# Designing a minibinder for the strand edge of an acyl-CoA thioesterase

The surface in question is an exposed β-strand on an acyl-CoA thioesterase from Actinomycetota, together with neighboring strands, a short loop and a spot on a helix. A 65-residue minibinder lays its third strand along this edge, and the loop and helix that follow cover the adjoining surface. All structures here are modeled, so every effect on binding is a prediction rather than a measurement.

Target sequence: MTTDRGHVARVPILLRNRDMDTLGHLNQSLYHVFIEEARTAVVLELLGKGVVDYVLARVELDHLEEVRLHDREVAAESWIERVGTKSLSIGSRVVKLDGTVVAQGTTVLVAWDPEARGSRTIGDEERAALLAGLPDAS

Starting binder: LPAPVRRVLRRARERGDIPELFVFRNADGRTVYEVITLMKSGTIRTTIYVAGYDYDEALFLADDQ

Folding the sequences together gives this model.
Amino acid sequence: MTTDRGHVARVPILLRNRDMDTLGHLNQSLYHVFIEEARTAVVLELLGKGVVDYVLARVELDHLEEVRLHDREVAAESWIERVGTKSLSIGSRVVKLDGTVVAQGTTVLVAWDPEARGSRTIGDEERAALLAGLPDAS
Amino acid sequence: LPAPVRRVLRRARERGDIPELFVFRNADGRTVYEVITLMKSGTIRTTIYVAGYDYDEALFLADDQ
Repeated sequence: MTTDRGHVARVPILLRNRDMDTLGHLNQSLYHVFIEEARTAVVLELLGKGVVDYVLARVELDHLEEVRLHDREVAAESWIERVGTKSLSIGSRVVKLDGTVVAQGTTVLVAWDPEARGSRTIGDEERAALLAGLPDAS
Repeated sequence: LPAPVRRVLRRARERGDIPELFVFRNADGRTVYEVITLMKSGTIRTTIYVAGYDYDEALFLADDQ
């Protein structure tokens, strides 16, 4: 899906009773899980491979609105914000069916070499694919 | 305490928000700093830093302003 944010991965998520805390609100930890699904999707959609080559280094997430079981469904959305030499930031939000943004934030992923157990430089082809996800990509 | 974590805590207190720091190790053995801030607006902000990765921190620091 292409928008003012460029390429946006959108993951619909059906809410279950077990997702709710004792007050009937979506467990706070699940916002992070839903966003992880969307950031995995945006990386897969742009690169054609999973997130095994990236590690999570930073998260900032604002919890804006409560979610209840009667909301039925939310969508987690993610898009590329910036691409550095060894890392990238991914914007995310969680939205209800009515369009209400219930959470939003940014994640920084570090490109990872599992054999060397260290960070790696984002390769030229990989970089071009990620940058194509930005708005106004040439 | 890493400088980015100290900055988050300082800025939250300067704004009158209520930050709480949690420190733990993840499955890979790295130290994780989690700051949960109750903002004056009622918004809850979660900030997570995983220690020890070499990344383009300078490129992303503008988002903390």

Each design makes one or two swaps in the template, the best binder so far, and is compared with it. Swapped residues always belong to the binder.

## Design 1: Positions 43 and 56

We start with threonine 43 to leucine and aspartate 56 to glutamate. Thr43 rests on the target's Asp62, while Asp56 hydrogen-bonds to the target's loop from Thr85 to Ser87.

Together, the swaps are predicted to impair binding. Leu43 reaches the target's Leu64, but Glu56 loses the loop and the binder shifts. An extra carbon may misplace the carboxylate.

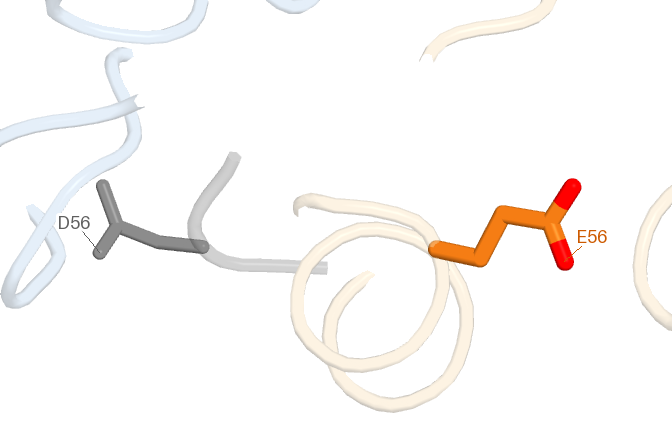
Aspartate 56 to glutamate, old binder overlaid on the new pose, with the old side chain gray, the new orange, and no target residue (blue elsewhere) close enough to draw. These views use one predicted model apiece and draw its polar contacts as dashes; a bond that most other predictions lack is treated as absent in the text.

## Design 2: Positions 56 and 64

Next come aspartate 56 to glutamine and aspartate 64 to serine. Asp56 holds the target's loop, and Asp64 has no lasting contact.

The predicted effect on binding is negative. Neither new residue engages the target, the binder moves, and its Asp54 loses a salt bridge to the target's Lys86. The longer, uncharged Gln56 is the likelier cause.

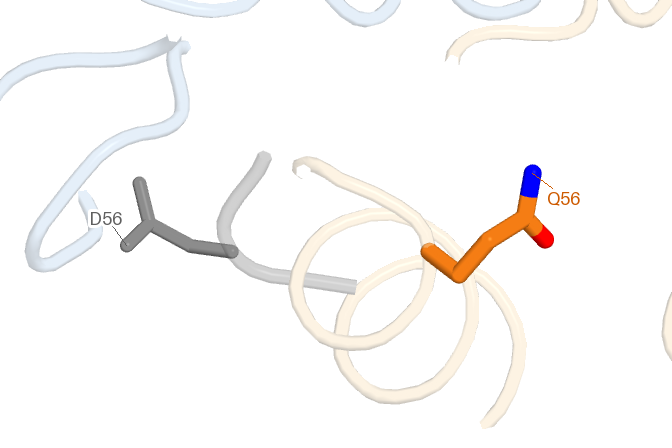
Aspartate 56 to glutamine, overlaid on the new pose, with no target residue in range.

## Design 3: Positions 43 and 49

This design changes threonine 43 to isoleucine and tyrosine 49 to isoleucine. On the target, Thr43 meets Asp62, and Tyr49 only grazes Ala57 and Arg58.

In the models, the pair appears to boost binding and becomes the template. Ile43 spans the target's Asp62 and Leu64, and Ile49 settles against its Arg58. Isoleucine favors strands and can cover the nonpolar stems of charged side chains, which may help at either position.

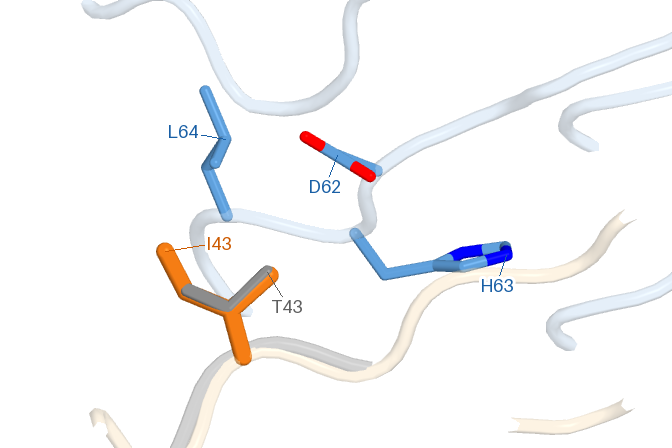
Threonine 43 to isoleucine, with the target's Asp62, His63 and Leu64.

## Design 4: Positions 45 and 60

Here we have arginine 45 to lysine and phenylalanine 60 to isoleucine. Arg45 lies across the target's Glu60 and Asp62, pairing with the latter's charge. Phe60, on the second helix, covers the target's Ser87, Leu88, Ser89 and Val108.

These swaps are expected to weaken binding. Lys45 keeps the salt bridge but makes less close contact, and Ile60 trades the whole patch for the target's Arg58. Either loss could matter.

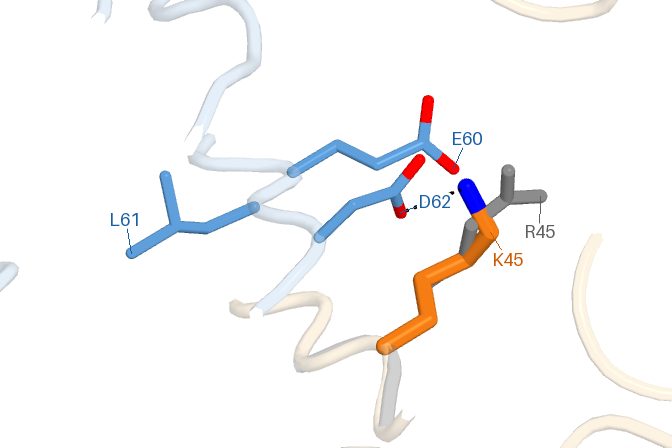
Arginine 45 to lysine, with the target's Glu60, Leu61 and Asp62.

## Design 5: Positions 56 and 60

The swaps are aspartate 56 to leucine and phenylalanine 60 to tyrosine. The old residues occupy the target's loop and the patch around its Leu88, respectively.

The computed effect on binding is negative. Both newcomers disengage as the binder repositions. Leucine's side chain cannot hydrogen-bond, a plausible cause, though tyrosine may contribute.

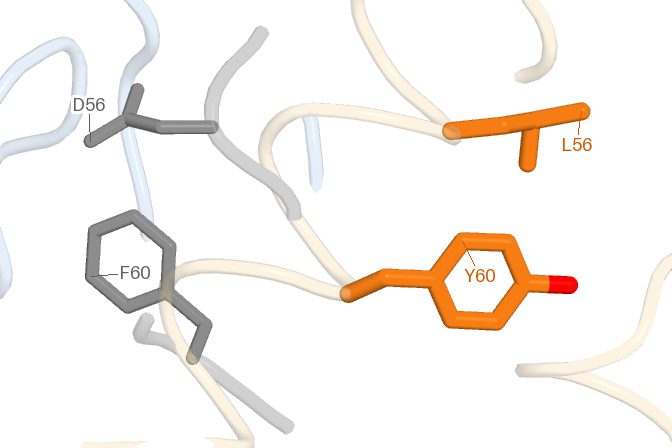
Aspartate 56 to leucine and phenylalanine 60 to tyrosine, overlaid on the new pose, with no target residue in range.

## Design 6: Position 59

Leucine 59 to glutamate changes a helix residue that brushes the target's Arg82 and Gly84.

The swap appears to boost predicted binding, and the template now carries it along with both isoleucines. Glu59 still only skims those residues and the target's Thr85, so contacts explain little. Longer-range attraction to Arg82 is one possibility.

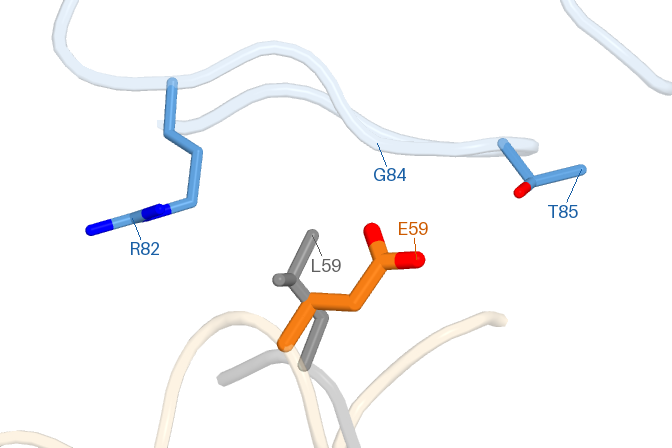
Leucine 59 to glutamate, with the target's Arg82, Gly84 and Thr85.

## Design 7: Positions 39 and 60

Now come methionine 39 to lysine and phenylalanine 60 to aspartate. Met39, on the second strand, grazes the target's Asp62. Phe60 leans on the target's Arg82 and Ser87 through Ser89.

The pair leaves predicted binding about the same, so the template stays. Lys39 forms a salt bridge with Asp62, while Asp60 loses touch with the target. Gain and loss may cancel, or both may be small.

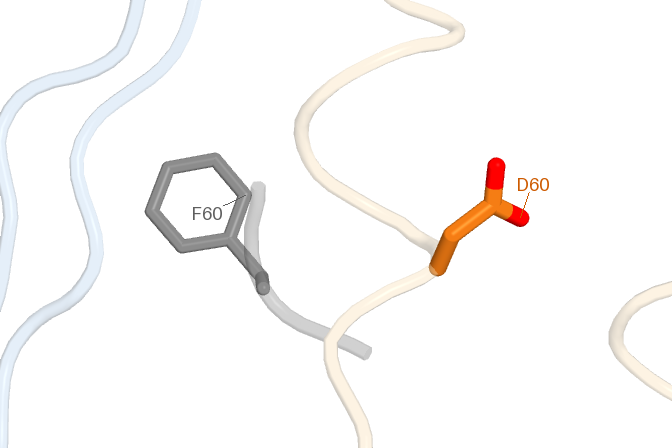
Phenylalanine 60 to aspartate, overlaid on the new pose, with no target residue in range.

## Design 8: Position 54

Aspartate 54 to tryptophan replaces a loop residue with a salt bridge to the target's Lys86 and a backbone hydrogen bond to its Ser119.

The modeled effect on binding is negative. Trp54 keeps neither, and the binder's Tyr55 slips off the target's Ala57 and Val110. A bulky, uncharged ring probably both removes the charge pairing and unsettles the loop.

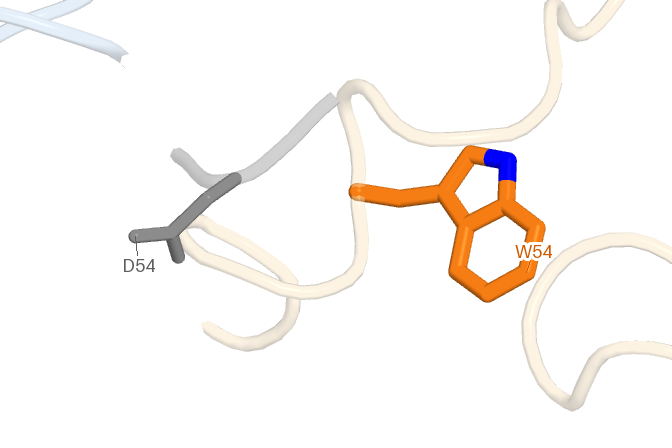
Aspartate 54 to tryptophan, overlaid on the new pose, with no target residue in range.

## Design 9: Positions 48 and 49

This design combines isoleucine 48 to aspartate with isoleucine 49 to serine. Ile48 pairs backbone to backbone with the target's Val59, and Ile49 lies against its Arg58.

In the models, these swaps appear to compromise binding severely. The backbone bond survives, but Ser49 hardly reaches Arg58, and the binder's Thr46 leaves the target's His32. Small polar residues likely make a poorer strand and bury less surface.

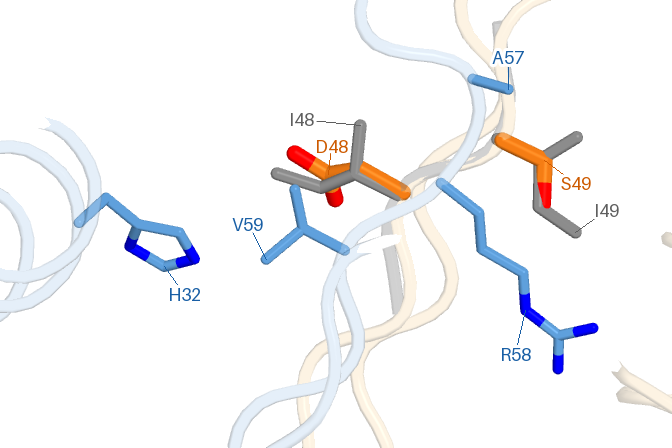
Isoleucine 48 to aspartate and isoleucine 49 to serine, with the target's His32, Ala57, Arg58 and Val59.

## Design 10: Positions 48 and 61

Next are isoleucine 48 to tyrosine and leucine 61 to aspartate. Ile48 bonds to the target's Val59 through the backbone, and the binder's Leu61 skims the target's Arg58.

These changes have no clear effect on predicted binding and are not kept. Tyr48 retains the bond and adds close contact with Val59, while Asp61 stays peripheral. Position 48 seems to have room for another strand-friendly residue.

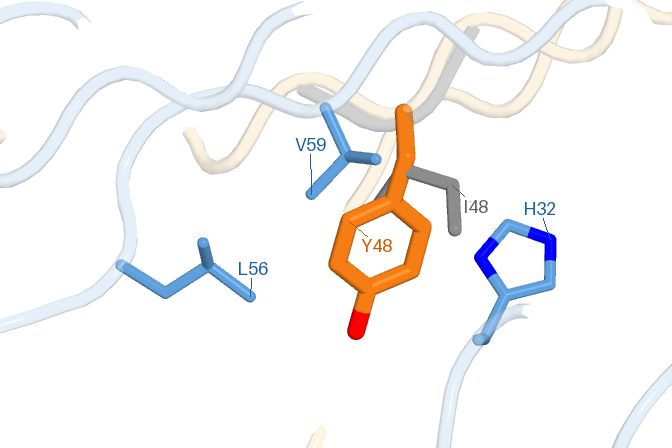
Isoleucine 48 to tyrosine, with the target's His32, Leu56 and Val59.

## Design 11: Position 56

Aspartate 56 to tyrosine alters the residue that sits against the target's Gly84 and Thr85 and hydrogen-bonds along that loop.

The predicted effect on binding is negative. Tyr56 finds no stable partner, and the binder's Asp54 and Tyr55 lose contacts too. This lone swap supports what glutamate, glutamine and leucine suggested: the loop's backbone NH groups and serine hydroxyl probably need a short carboxylate.

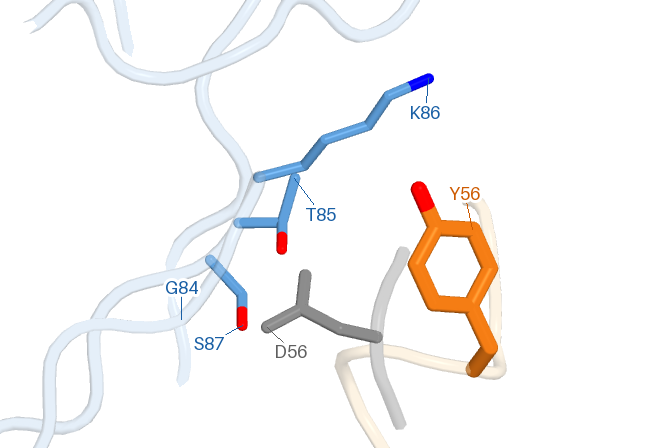
Aspartate 56 to tyrosine, with the target's Gly84, Thr85, Lys86 and Ser87.

## Design 12: Positions 43 and 46

The swaps are isoleucine 43 to threonine and threonine 46 to proline. On the target, Ile43 covers Asp62 and Leu64, while Thr46 touches His32 and hydrogen-bonds to His63 and the Leu61 backbone.

The pair appears to compromise predicted binding drastically, and the binder can no longer be placed reliably. The starting design docks with Thr43, so suspicion falls on proline, which lacks the backbone NH used in strand pairing.

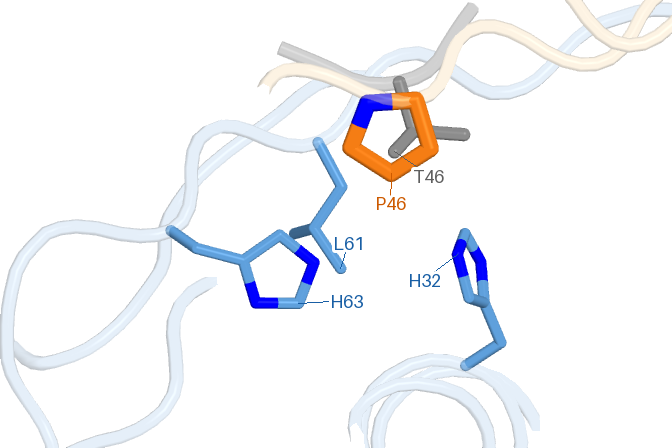
Threonine 46 to proline, with the target's His32, Leu61 and His63.

## Design 13: Positions 47 and 61

Here we try threonine 47 to valine and leucine 61 to glutamate. Thr47 lightly touches the target's Arg58 through Glu60, and the binder's Leu61 brushes that same arginine.

The swaps leave expected binding essentially unchanged, and the template stands. Val47 rests on the target's Glu60, and Glu61 makes no lasting contact. Valine resembles threonine in shape, and position 61 seems too peripheral to matter much.

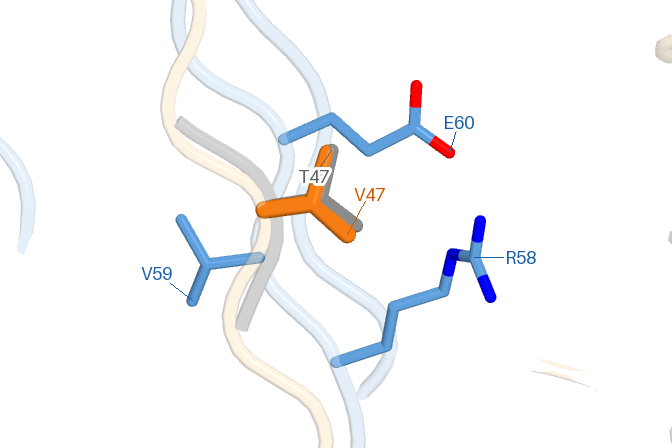
Threonine 47 to valine, with the target's Arg58, Val59 and Glu60.

## Design 14: Positions 45 and 50

This design pairs arginine 45 to lysine with valine 50 to alanine. Arg45 forms salt bridges with the target's Glu60 and Asp62. Val50 sits against the target's Ala57 and bonds to its backbone.

The computed effect on binding is strongly negative. Yet the salt bridges and Ala57 contacts persist, leaving so large a drop unexplained. Alanine's smaller size and weaker strand preference may matter, but lysine could share the blame.

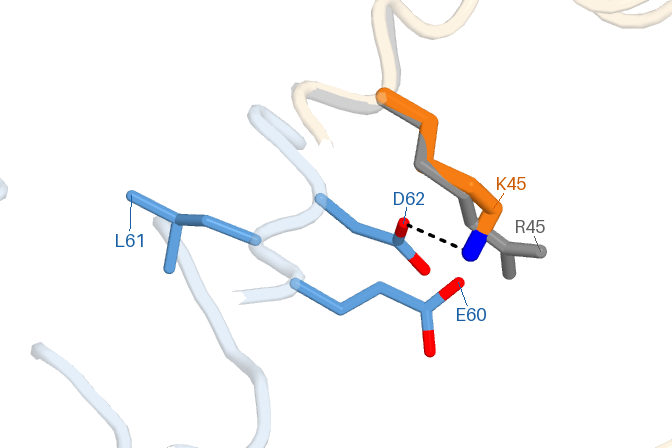
Arginine 45 to lysine, with the target's Glu60, Leu61 and Asp62.

## Design 15: Positions 43 and 60

Next come isoleucine 43 to aspartate and phenylalanine 60 to histidine. Ile43 spans the target's Asp62 and Leu64, and Phe60 covers the patch around its Leu88.

In the models, the pair appears neutral and is not adopted. Asp43 keeps only Leu64, while His60 hydrogen-bonds to the target's Ser87 and Ser89 and touches its Leu88 and Val108. A polar ring may suit these serines, perhaps offsetting a loss at position 43.

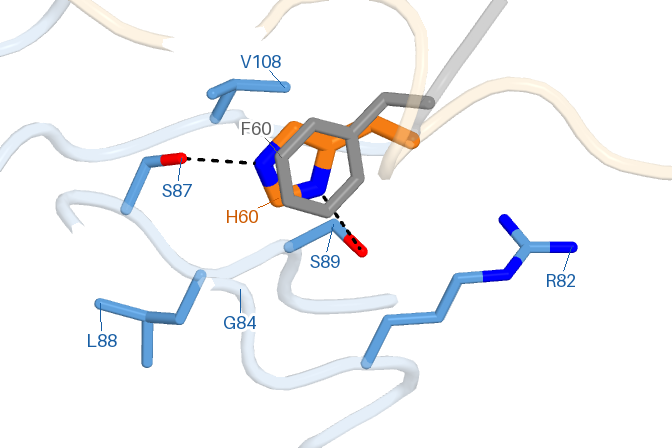
Phenylalanine 60 to histidine, with target residues including Ser87, Leu88, Ser89 and Val108.

## Design 16: Position 55

Tyrosine 55 to asparagine replaces a ring nestled among the target's Ala57, Ser87, Val108 and Val110.

This swap is predicted to impair binding. Asn55 holds none of those contacts, and the binder's Asp54 loses its bond to the target's Ser119. A small amide presumably cannot fill this mostly hydrophobic patch.

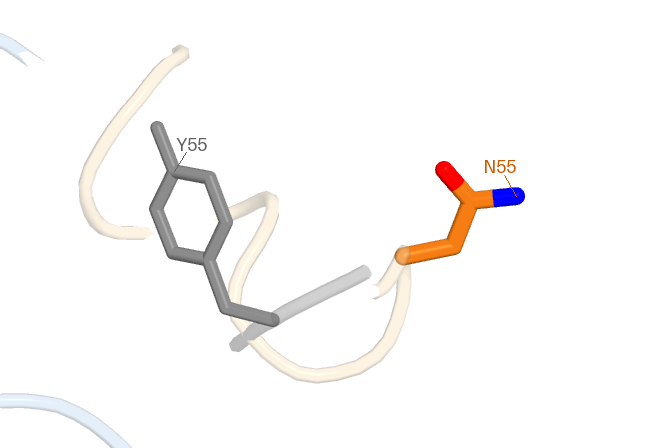
Tyrosine 55 to asparagine, overlaid on the new pose, with no target residue in range.

## Design 17: Positions 30 and 53

The swaps are arginine 30 to leucine and tyrosine 53 to threonine. Arg30 grazes the target's Trp112, while Tyr53 lies against that tryptophan and the target's Val55 and Ala57.

The modeled effect on binding is negative, despite new contacts elsewhere. Leu30 is out of reach, and Thr53 touches only the target's Ala57 and Val110. Losing the ring beside Trp112 is a likely, though not isolated, cause.

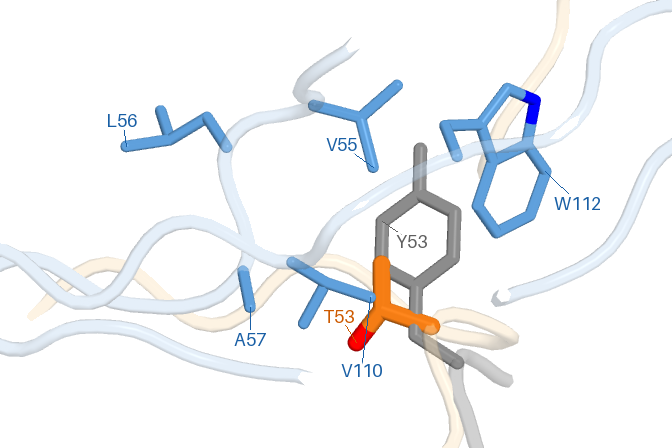
Tyrosine 53 to threonine, with the target's Val55, Leu56, Ala57, Val110 and Trp112.

## Design 18: Position 49

Isoleucine 49 to aspartate changes the side chain resting on the target's Arg58.

The swap appears to compromise predicted binding. Despite its opposite charge, Asp49 only grazes the arginine, and the binder's Arg45 loses its salt bridge to the target's Glu60. Like tyrosine and serine, aspartate seems to fit Arg58 less snugly than isoleucine.

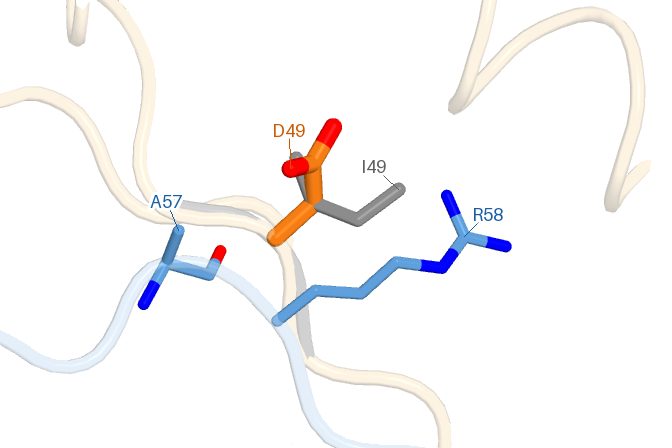
Isoleucine 49 to aspartate, with the target's Ala57 and Arg58.

## Design 19: Position 47

Threonine 47 to arginine replaces a residue in light contact with the target's Arg58, Val59 and Glu60.

The change is expected to impair binding. Arg47 lies on the target's Glu60 and forms a salt bridge with its Asp62, but the binder's Arg45 loses Glu60 and Ile49 leaves Arg58. The arginines probably compete for the same acidic patch.

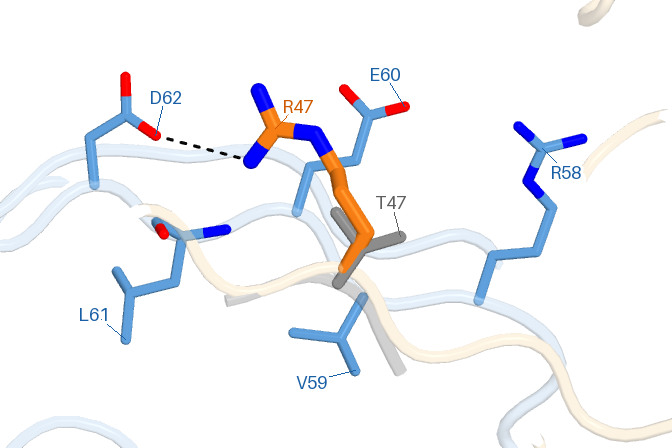
Threonine 47 to arginine, with the target's Arg58 through Asp62.

## What this target wants from a binder

The best binder is design 6, which carries threonine 43 to isoleucine, tyrosine 49 to isoleucine and leucine 59 to glutamate. Its modeled interface is confident, and its predicted binding is far better than the starting design's.

Final binder: LPAPVRRVLRRARERGDIPELFVFRNADGRTVYEVITLMKSGIIRTTIIVAGYDYDEAEFLADDQ

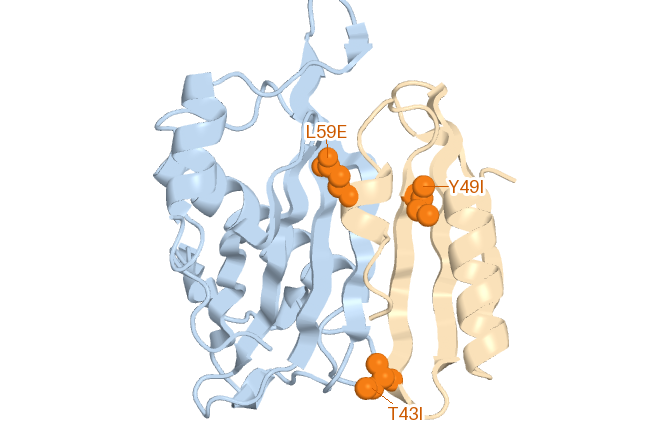
The final complex, with the target pale blue, the binder pale orange and the side chains that differ from the start as orange spheres.

The predictions favor an unbroken strand, with binder positions 44, 46, 48 and 50 pairing with the backbone of the target's His63, Leu61, Val59 and Ala57. Along it, they favor isoleucine at 49, arginine at 45 facing the target's Glu60 and Asp62, and strand-forming side chains at 46, 48 and 50. Isoleucine suits position 43, though it may not be essential.

In the binder's loop, the models prefer aromatic rings at 53 and 55 over the target's hydrophobic surface, aspartate at 54 beside its Lys86, and aspartate at 56 against its Thr85 to Ser87 loop. The helix seems more forgiving: glutamate helps at 59, position 60 can take phenylalanine or possibly histidine, and 61 tolerates acidic residues.

The predictions argue against replacing Asp56, shrinking the loop's tyrosines, putting proline or small polar residues in the middle of the strand, and crowding Arg45 with another arginine at 47.